This site on tRNA 2-thiouridine synthesizing protein B from Marinobacter poses a problem of mixed chemistry. Its helices and loops set an aspartate and arginines among leucines, prolines and small polar side chains, so a binder has to cover nonpolar surface while accommodating charges of both signs.

Target sequence: MASIHTLHILNKSPDHPRFQRCLTALGPEDALMLIENGVLATTTAGRLATVSGQIYALSPDLEARGLQVDDSTFVPVDYEGMVRLTTEAGQVISW

The starting binder is a nanobody (VHH): QVQLQESGGGLVQAGGSLRLSCAVSGITVSDAGLYWYRQAPGKQRELVAIIWSDGTIYYADSAKGRFTISRDNTKNTVYLQMDNLKPEDTAVYYCNAEDEYGEYWGQGTQVTVSS

In silico complex, binder last:
């Protein structure tokens, strides 16, 4: 049994229409993985207040933007960690 | 088409001030997040400030207390007021936005702060 039902990979910033659509699609056993411009969500964590599952942010994309994660809401992961999460999920959806 | 055009850069002495402008067409600034990035020679581009569509503002640690982002909806323009400038603020400053079709960058405006 996978520990994550669906891993949602989101590369859109908070004001992009697909950002909210992704959040609406999250189920109770799902996780969210922020990559590329999706990591900008770390600058406005309040928009993720309804997410009950784990939220990951790709460390290379944070570093490329000069972002540091000061909020325990986000778990930074490297590329190897991202690969591990995708193999542990029952399915993966890209937004 | 979305177009972003920066202006207001230049040469200034340390301790001085500049006001950058990002004139936007093709989207309404109140409907999208607008970002200021900067890139110094030989360094990665880094985020400076964001004004989100709901008016929420973020500043990078390097900008806090010295830079102010603001938005003028009637001119469809975003500003970056930079006070107490330091030589390490020397960079090309870019405004940036994202919509459902893509990501858009301005051409950049050079800011040079002499000691």
């Amino acid at each position: 049994m996978a520990s994550i039902h669906t891993l949602h990979i989101l590369n859109k910033s908070p004001d992009h229409p697909r950002f909210q659509r992704c959040l609406t699609a999250l189920g109770p056993e799902d996780a969210l993985m922020l990559i590329e411009n999706g990591v900008l969500a770390t600058t406005t964590a309040g928009r993720l207040a309804t997410v009950s599952g784990q939220i990951y942010a790709l460390s290379p994309d944070l570093e490329a933007r000069g972002l540091q994660v000061d909020d325990s809401t986000f778990v930074p992961v490297d590329y190897e960690g991202m690969v591990r999460l995708t193999t542990e999920a029952g399915q993966v959806i890209s937004w | 088409q979305v177009q972003l055009q920066e202006s207001g850069g230049g040469l200034v002495q340390a301790g001085g001030s500049l006001r950058l402008s990002c004139a936007v067409s093709g989207i309404t600034v109140s409907d999208a997040g607008l970002y200021w990035y900067r890139q110094a020679p030989g360094k990665q581009r880094e985020l400076v400030a964001i004004i989100w569509s709901d008016g929420t503002i973020y500043y990078a640690d390097s900008a806090k207390g010295r830079f102010t982002i603001s938005r003028d909806n009637t001119k469809n323009t975003v500003y970056l007021q930079m006070d107490n400038l330091k030589p390490e603020d020397t960079a090309v400053y870019y405004c940036n936005a994202e919509d459902e079709y893509g990501e858009y960058w301005g051409q950049g405006t050079q800011v040079t702060v002499s000691s």

Residues are numbered sequentially along each chain, not by an antibody scheme. All structures and outcomes here are computed, and none comes from experiment. Each trial makes one mutation in the baseline, the best binder up to that point.

## Trial 1: L34M

L34M, in CDR1, leaves predicted affinity flat. Neither leucine nor methionine makes steady contact with the target. Elsewhere, binder W52 loses a hydrogen bond to target T43 and binder Y58 loses touch with target L67, at no evident cost. L34 stays.

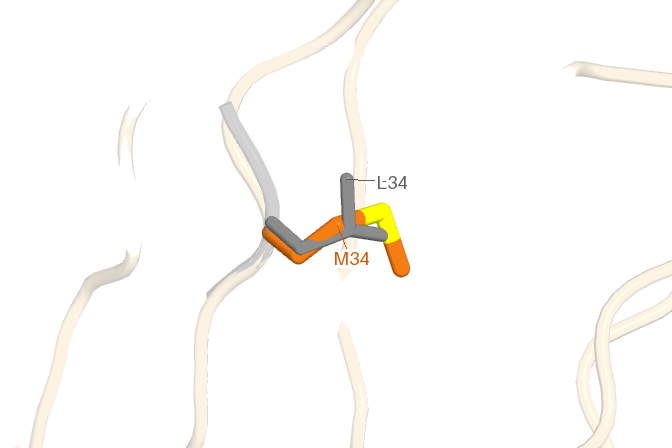
L34M, with no target residue near enough to draw; the close-ups show the old side chain in gray, the new one in orange and target residues in blue. Only one of the repeated predictions is pictured each time, with dashes for its possible hydrogen bonds; the text follows the consensus of the predictions, so the two can differ.

## Trial 2: A32V

The CDR1 variant A32V is predicted to associate more readily than the baseline. Alanine and valine both only graze target D15, so the contacts do not explain the gain. The branched side chain may steady the loop. V32 enters the baseline.

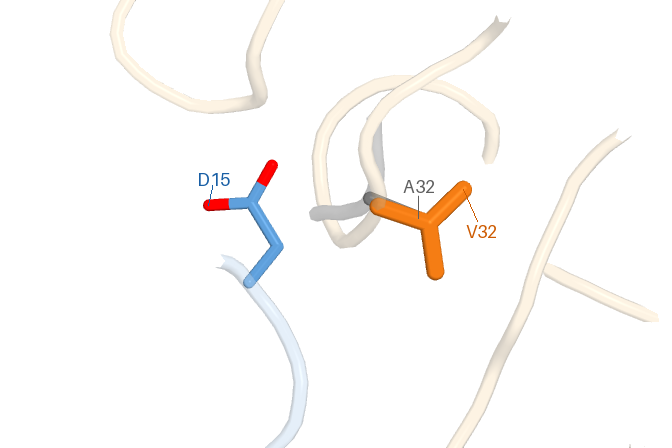
A32V near target D15.

## Trial 3: G33R

Against the baseline, G33R in CDR1 ranks far lower for predicted binding. The backbone hydrogen bond to target D15 survives, and the arginine lies against that residue. However, binder Y35 and E98 lose hydrogen bonds to target S13, and E98 leaves target H16. Despite the complementary charge, a side chain here seems to disturb the fit along this target loop. G33 stays.

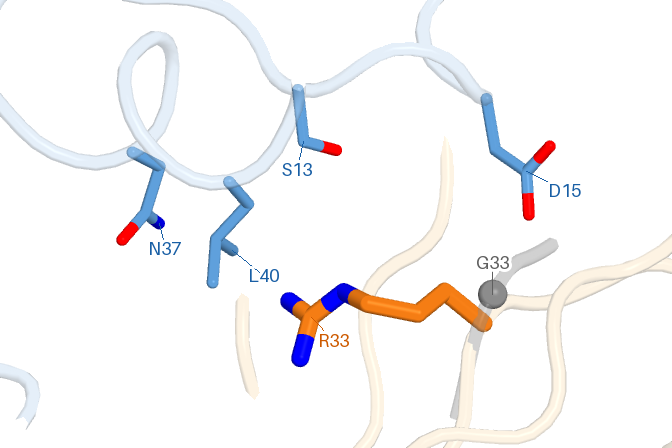
G33R with target S13, D15, N37 and L40.

## Trial 4: Y58W

Computationally, the binder carrying Y58W in CDR2 binds better than the baseline. Tryptophan rests on target T43 and L67, as tyrosine does, and binder framework residue L47 gains contact with target L40. The larger ring probably covers this mostly nonpolar patch more fully. W58 is carried forward.

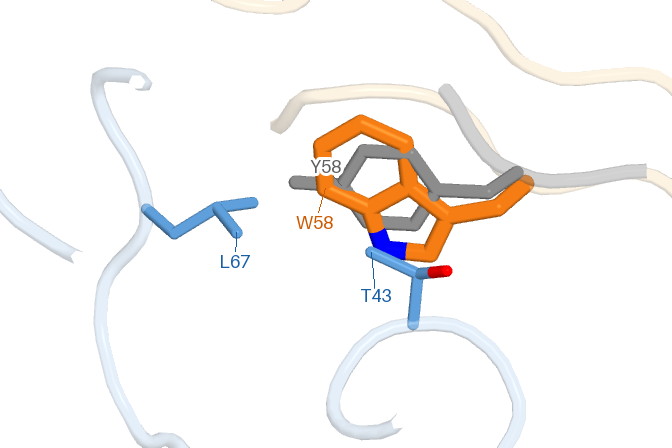
Y58W with target T43 and L67.

## Trial 5: W58T

W58T lowers predicted affinity. Threonine loses target L67 and only brushes T43, while binder I50 and W52 lose contact with target T43 and L40, respectively. A new backbone hydrogen bond from binder R45 to target G66 and a contact between binder W52 and target R47 do not compensate. Threonine appears too short to span the patch, and W58 stays.

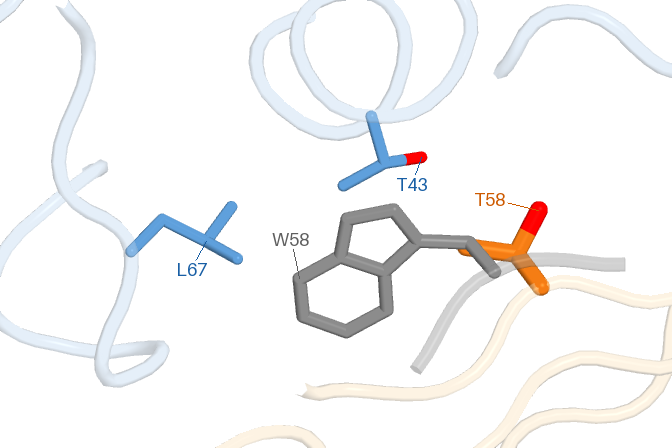
W58T with target T43 and L67.

## Trial 6: E98L

The CDR3 variant E98L is expected to associate about as readily as the baseline. Glutamate hydrogen-bonds to the backbone and side chain of target S13 and touches H16, whereas leucine leans on target N37. Binder Y35 also loses its bond to S13, and binder L47 and W52 lose contact with target L40 and D15, respectively. The S13 hydrogen bonds thus look replaceable, but with no gain, E98 stays.

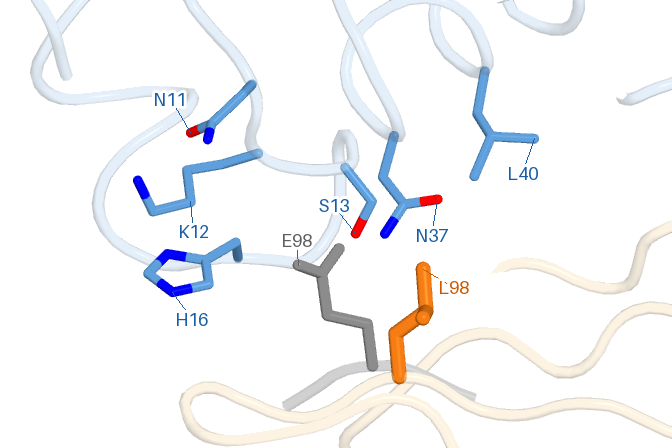
E98L with nearby target residues, including S13, H16 and N37.

## Trial 7: S53N

S53N, in CDR2, ranks level with the baseline for predicted binding. Like serine, asparagine hydrogen-bonds to target D15 through both backbone and side chain. It also presses against D15 and adds a hydrogen bond to target R47, perhaps only replacing bonds otherwise made with water. S53 stays.

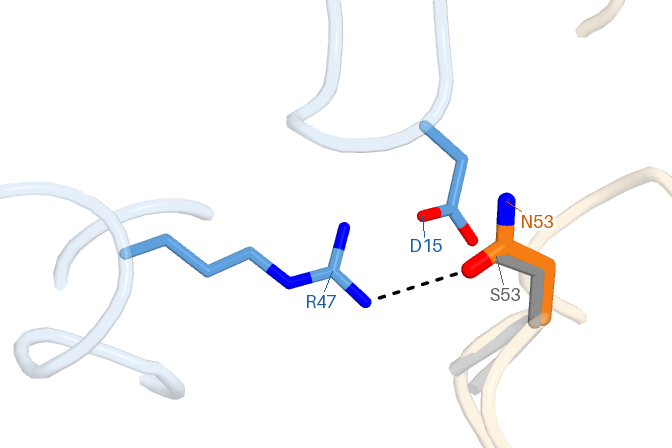
S53N with target D15 and R47.

## Trial 8: S53E

In the calculations, the binder carrying S53E fares far worse than the baseline. It has no reliable bound pose, so its contacts cannot be read. A plausible cause is that a hydroxyl bonded to target D15 gives way to a carboxylate that repels it. The mutation is dropped.

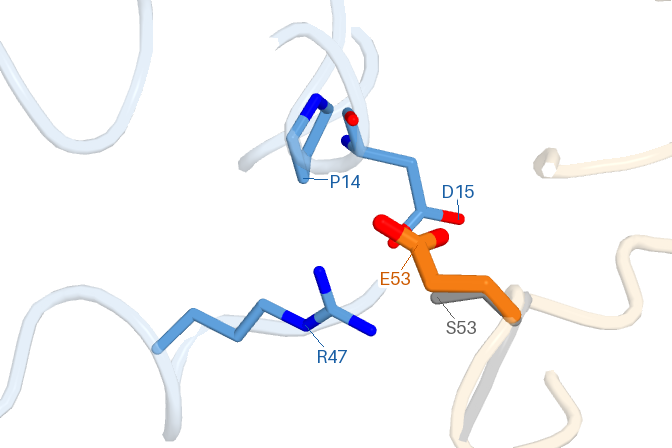
S53E laid onto the earlier design's pose, with target P14, D15 and R47.

## Trial 9: S53D

S53D sharply lowers predicted affinity. Aspartate forms a salt bridge with target R47, and binder E98 gains a hydrogen bond to target N37. But serine's hydrogen bonds to target D15 are gone, and the new carboxylate sits against that like charge. Together with S53E, this suggests that D15 excludes an acid here even with an arginine in reach. S53 stays.

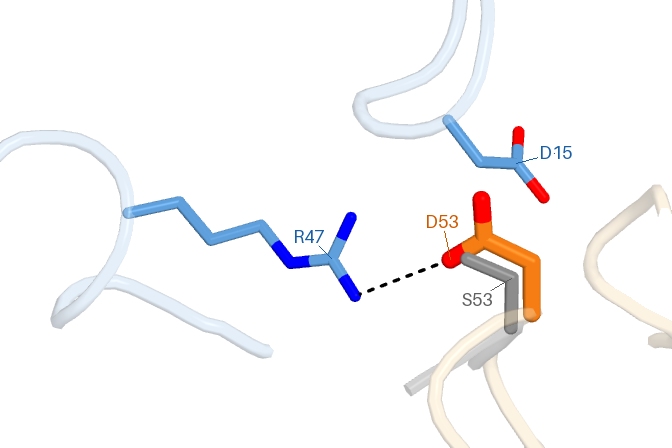
S53D with target D15 and R47.

## Trial 10: V32I

The V32I variant is predicted to associate about as readily as the baseline. Isoleucine, like valine, makes only glancing contact with target D15, and binder W52 regains a hydrogen bond to target T43. Either branched side chain seems to serve, with no reward for the extra carbon. V32 stays.

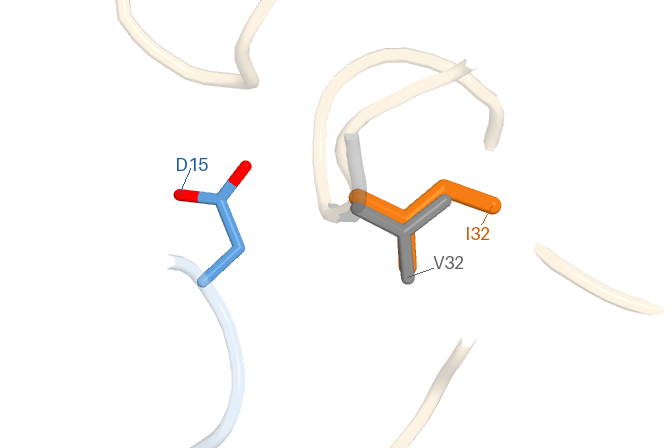
V32I near target D15.

## Trial 11: W52F

W52F, in CDR2, ranks above the baseline for predicted binding. Tryptophan touches target P14, D15, L40 and T44; phenylalanine keeps P14 and T44 and trades the others for target R47. Binder S53 settles against D15, while binder Y35 loses its bond to target S13 and binder L47 leaves target L40. The smaller ring may fit better between the proline and the arginine, whose side chain suits an aromatic face. F52 joins the baseline.

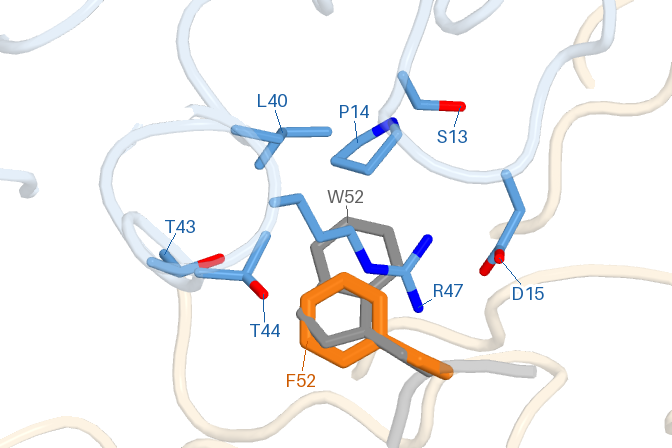
W52F with surrounding target residues, including P14, D15, L40, T44 and R47.

## Trial 12: S53N

With F52 now alongside it, S53N gives computed binding comparable to the baseline. Asparagine reproduces serine's hydrogen bonds and close contact with target D15, this time without a bond to target R47. The two neutral donors look interchangeable, and S53 stays.

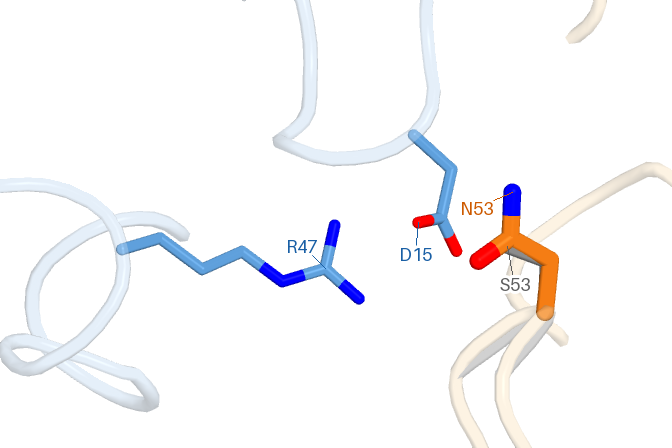
S53N in the F52 background, with target D15 and R47.

## Trial 13: W58Q

W58Q brings a large drop in predicted affinity. Glutamine keeps target T43 but loses L67, and binder S53 loosens against target D15. Binder Y35 and L47 recover their contacts with target S13 and L40, to no avail. As with threonine, the loss of L67 suggests a need for a broad ring, so W58 stays.

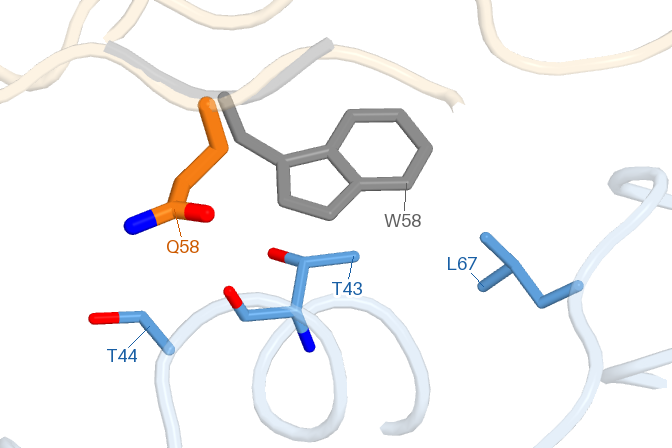
W58Q with target T43, T44 and L67.

## Trial 14: S53R

The S53R variant is expected to associate about as readily as the baseline. Arginine keeps the backbone hydrogen bond and close contact with target D15, but loses the side-chain bond and forms no salt bridge. Binder R45 gains a backbone hydrogen bond to target G66. Position 53 appears to penalize negative charge without rewarding positive charge. S53 stays.

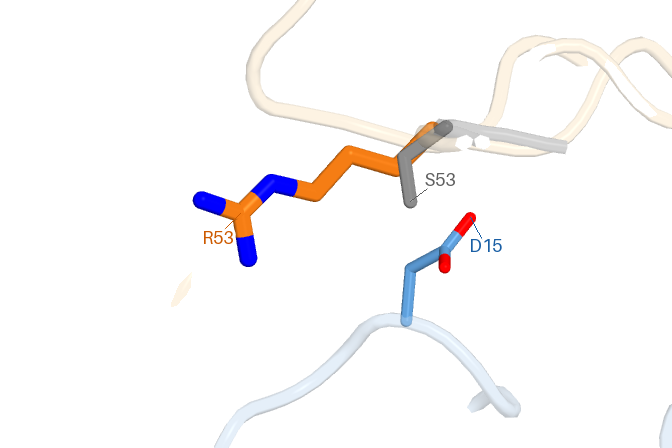
S53R with target D15.

## Trial 15: F52Q

F52Q ranks below the baseline for predicted binding. Where phenylalanine sits firmly on target P14, T44 and R47, glutamine merely skims P14, D15 and R47. Binder S53 also lies less closely against D15. A flexible amide probably cannot replace the flat surface that either aromatic ring supplies. F52 stays.

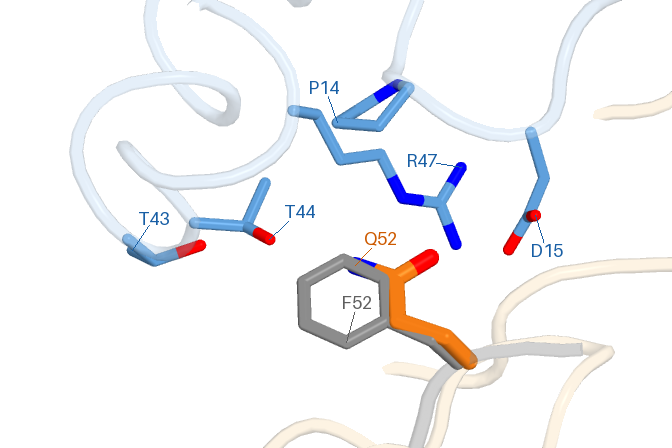
F52Q with target P14, D15, T43, T44 and R47.

## Trial 16: Y35I

Computationally, the binder carrying Y35I in CDR1 binds less well than the baseline. Both side chains contact target L40, and binder L47 now touches it too. Tyrosine has no hydrogen bond to target S13 to lose in this baseline, so the contacts leave the decline unexplained. Its ring may simply fill the space better. Y35 stays.

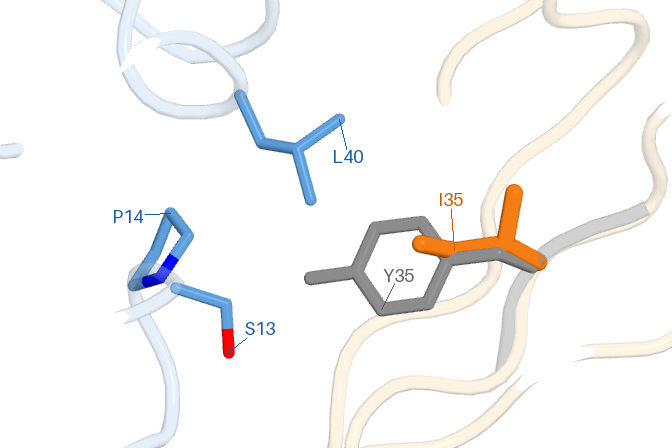
Y35I with target S13, P14 and L40.

## Trial 17: I50E

I50E, in CDR2, leaves predicted affinity about unchanged. Glutamate keeps isoleucine's contact with target T43 and adds a hydrogen bond to it, while binder S53 eases away from target D15. The new bond may just offset the cost of partly burying a charge. I50 stays.

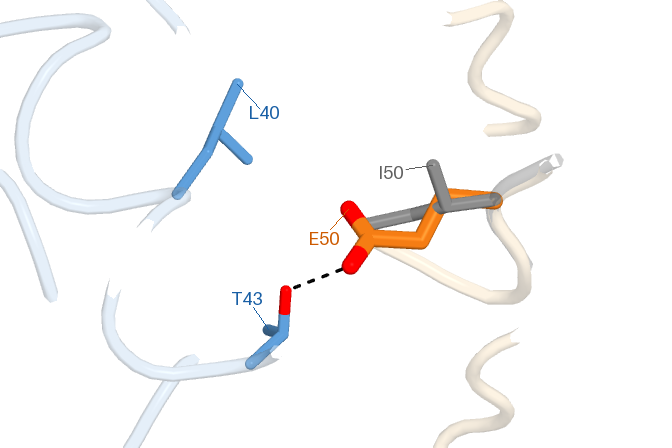
I50E with target L40 and T43.

## Trial 18: G33D

The G33D variant is predicted to associate far less readily than the baseline. Glycine's backbone bonds to target D15, but the variant cannot be placed on the target with confidence. Repulsion from D15 may contribute, although the drop with arginine as well points to a lack of room for these side chains. G33 stays.

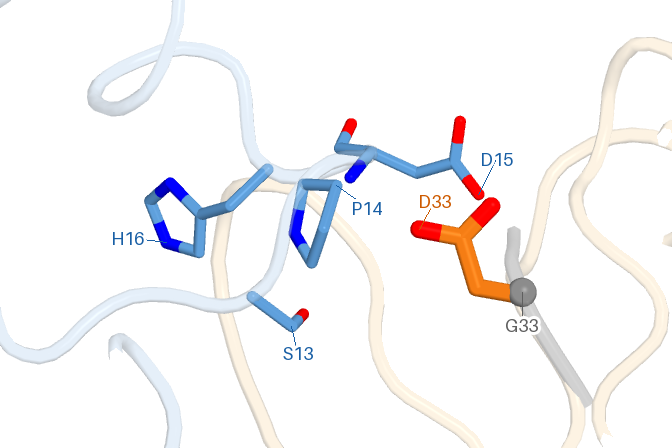
G33D laid onto the earlier design's pose, with target S13, P14, D15 and H16.

## Trial 19: T56K

T56K, in CDR2, ranks about equal to the baseline for predicted binding. Threonine grazes target R47, whereas lysine makes no lasting contact, and binder F52 also loses touch with R47. Position 56 seems peripheral, and the F52 contact with R47 may not be essential. T56 stays.

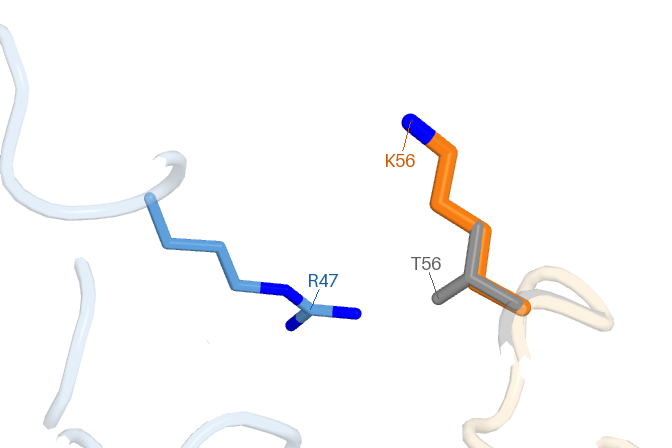
T56K near target R47.

## What the target wants

The best design carries A32V, W52F and Y58W. Its predicted binding is far better than that of the starting nanobody, and its interface is modelled with confidence.

Final sequence: QVQLQESGGGLVQAGGSLRLSCAVSGITVSDVGLYWYRQAPGKQRELVAIIFSDGTIWYADSAKGRFTISRDNTKNTVYLQMDNLKPEDTAVYYCNAEDEYGEYWGQGTQVTVSS

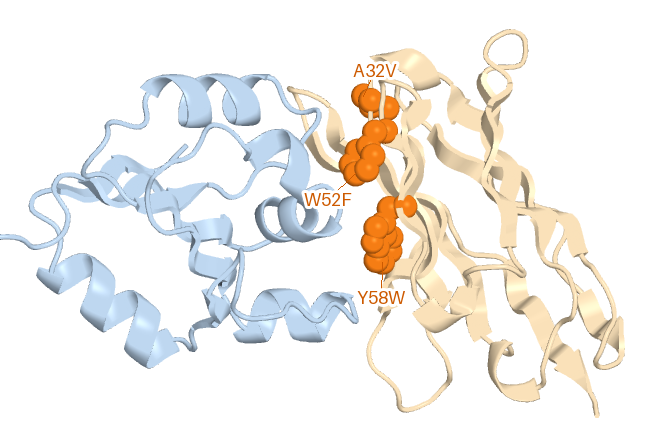
The whole final complex, with the target in pale blue, the binder in pale orange and the side chains changed by A32V, W52F and Y58W as orange spheres.

The predictions favor aromatic side chains at three binder positions. Tryptophan does best at 58, across target T43 and L67, and phenylalanine at 52, against target P14, T44 and R47. Tyrosine outperforms isoleucine at 35, on target L40. Polar replacements at 52 or 58 are best avoided.

Around target D15, the predictions favor glycine at binder 33 and a hydrogen-bond donor at 53, where serine suffices and asparagine or arginine is tolerated. Acids at either position, and arginine at 33, bring large predicted losses. Valine or isoleucine suits binder 32, for reasons the contacts do not reveal.

Binder positions 34, 50, 56 and 98 each accept the substitution tried, without gain. Other modelled contacts remain untested: binder D54 forms a salt bridge with target R47, binder Y37 and L47 hold the target's R65 and L67 region, and binder E100 and E103 meet target P17 and N37. Binder R45 sits near the like charge of target R65, also untested. Overall, the predictions favor well-fitted rings and an uncrowded, acid-free approach to D15 over additional hydrogen bonds.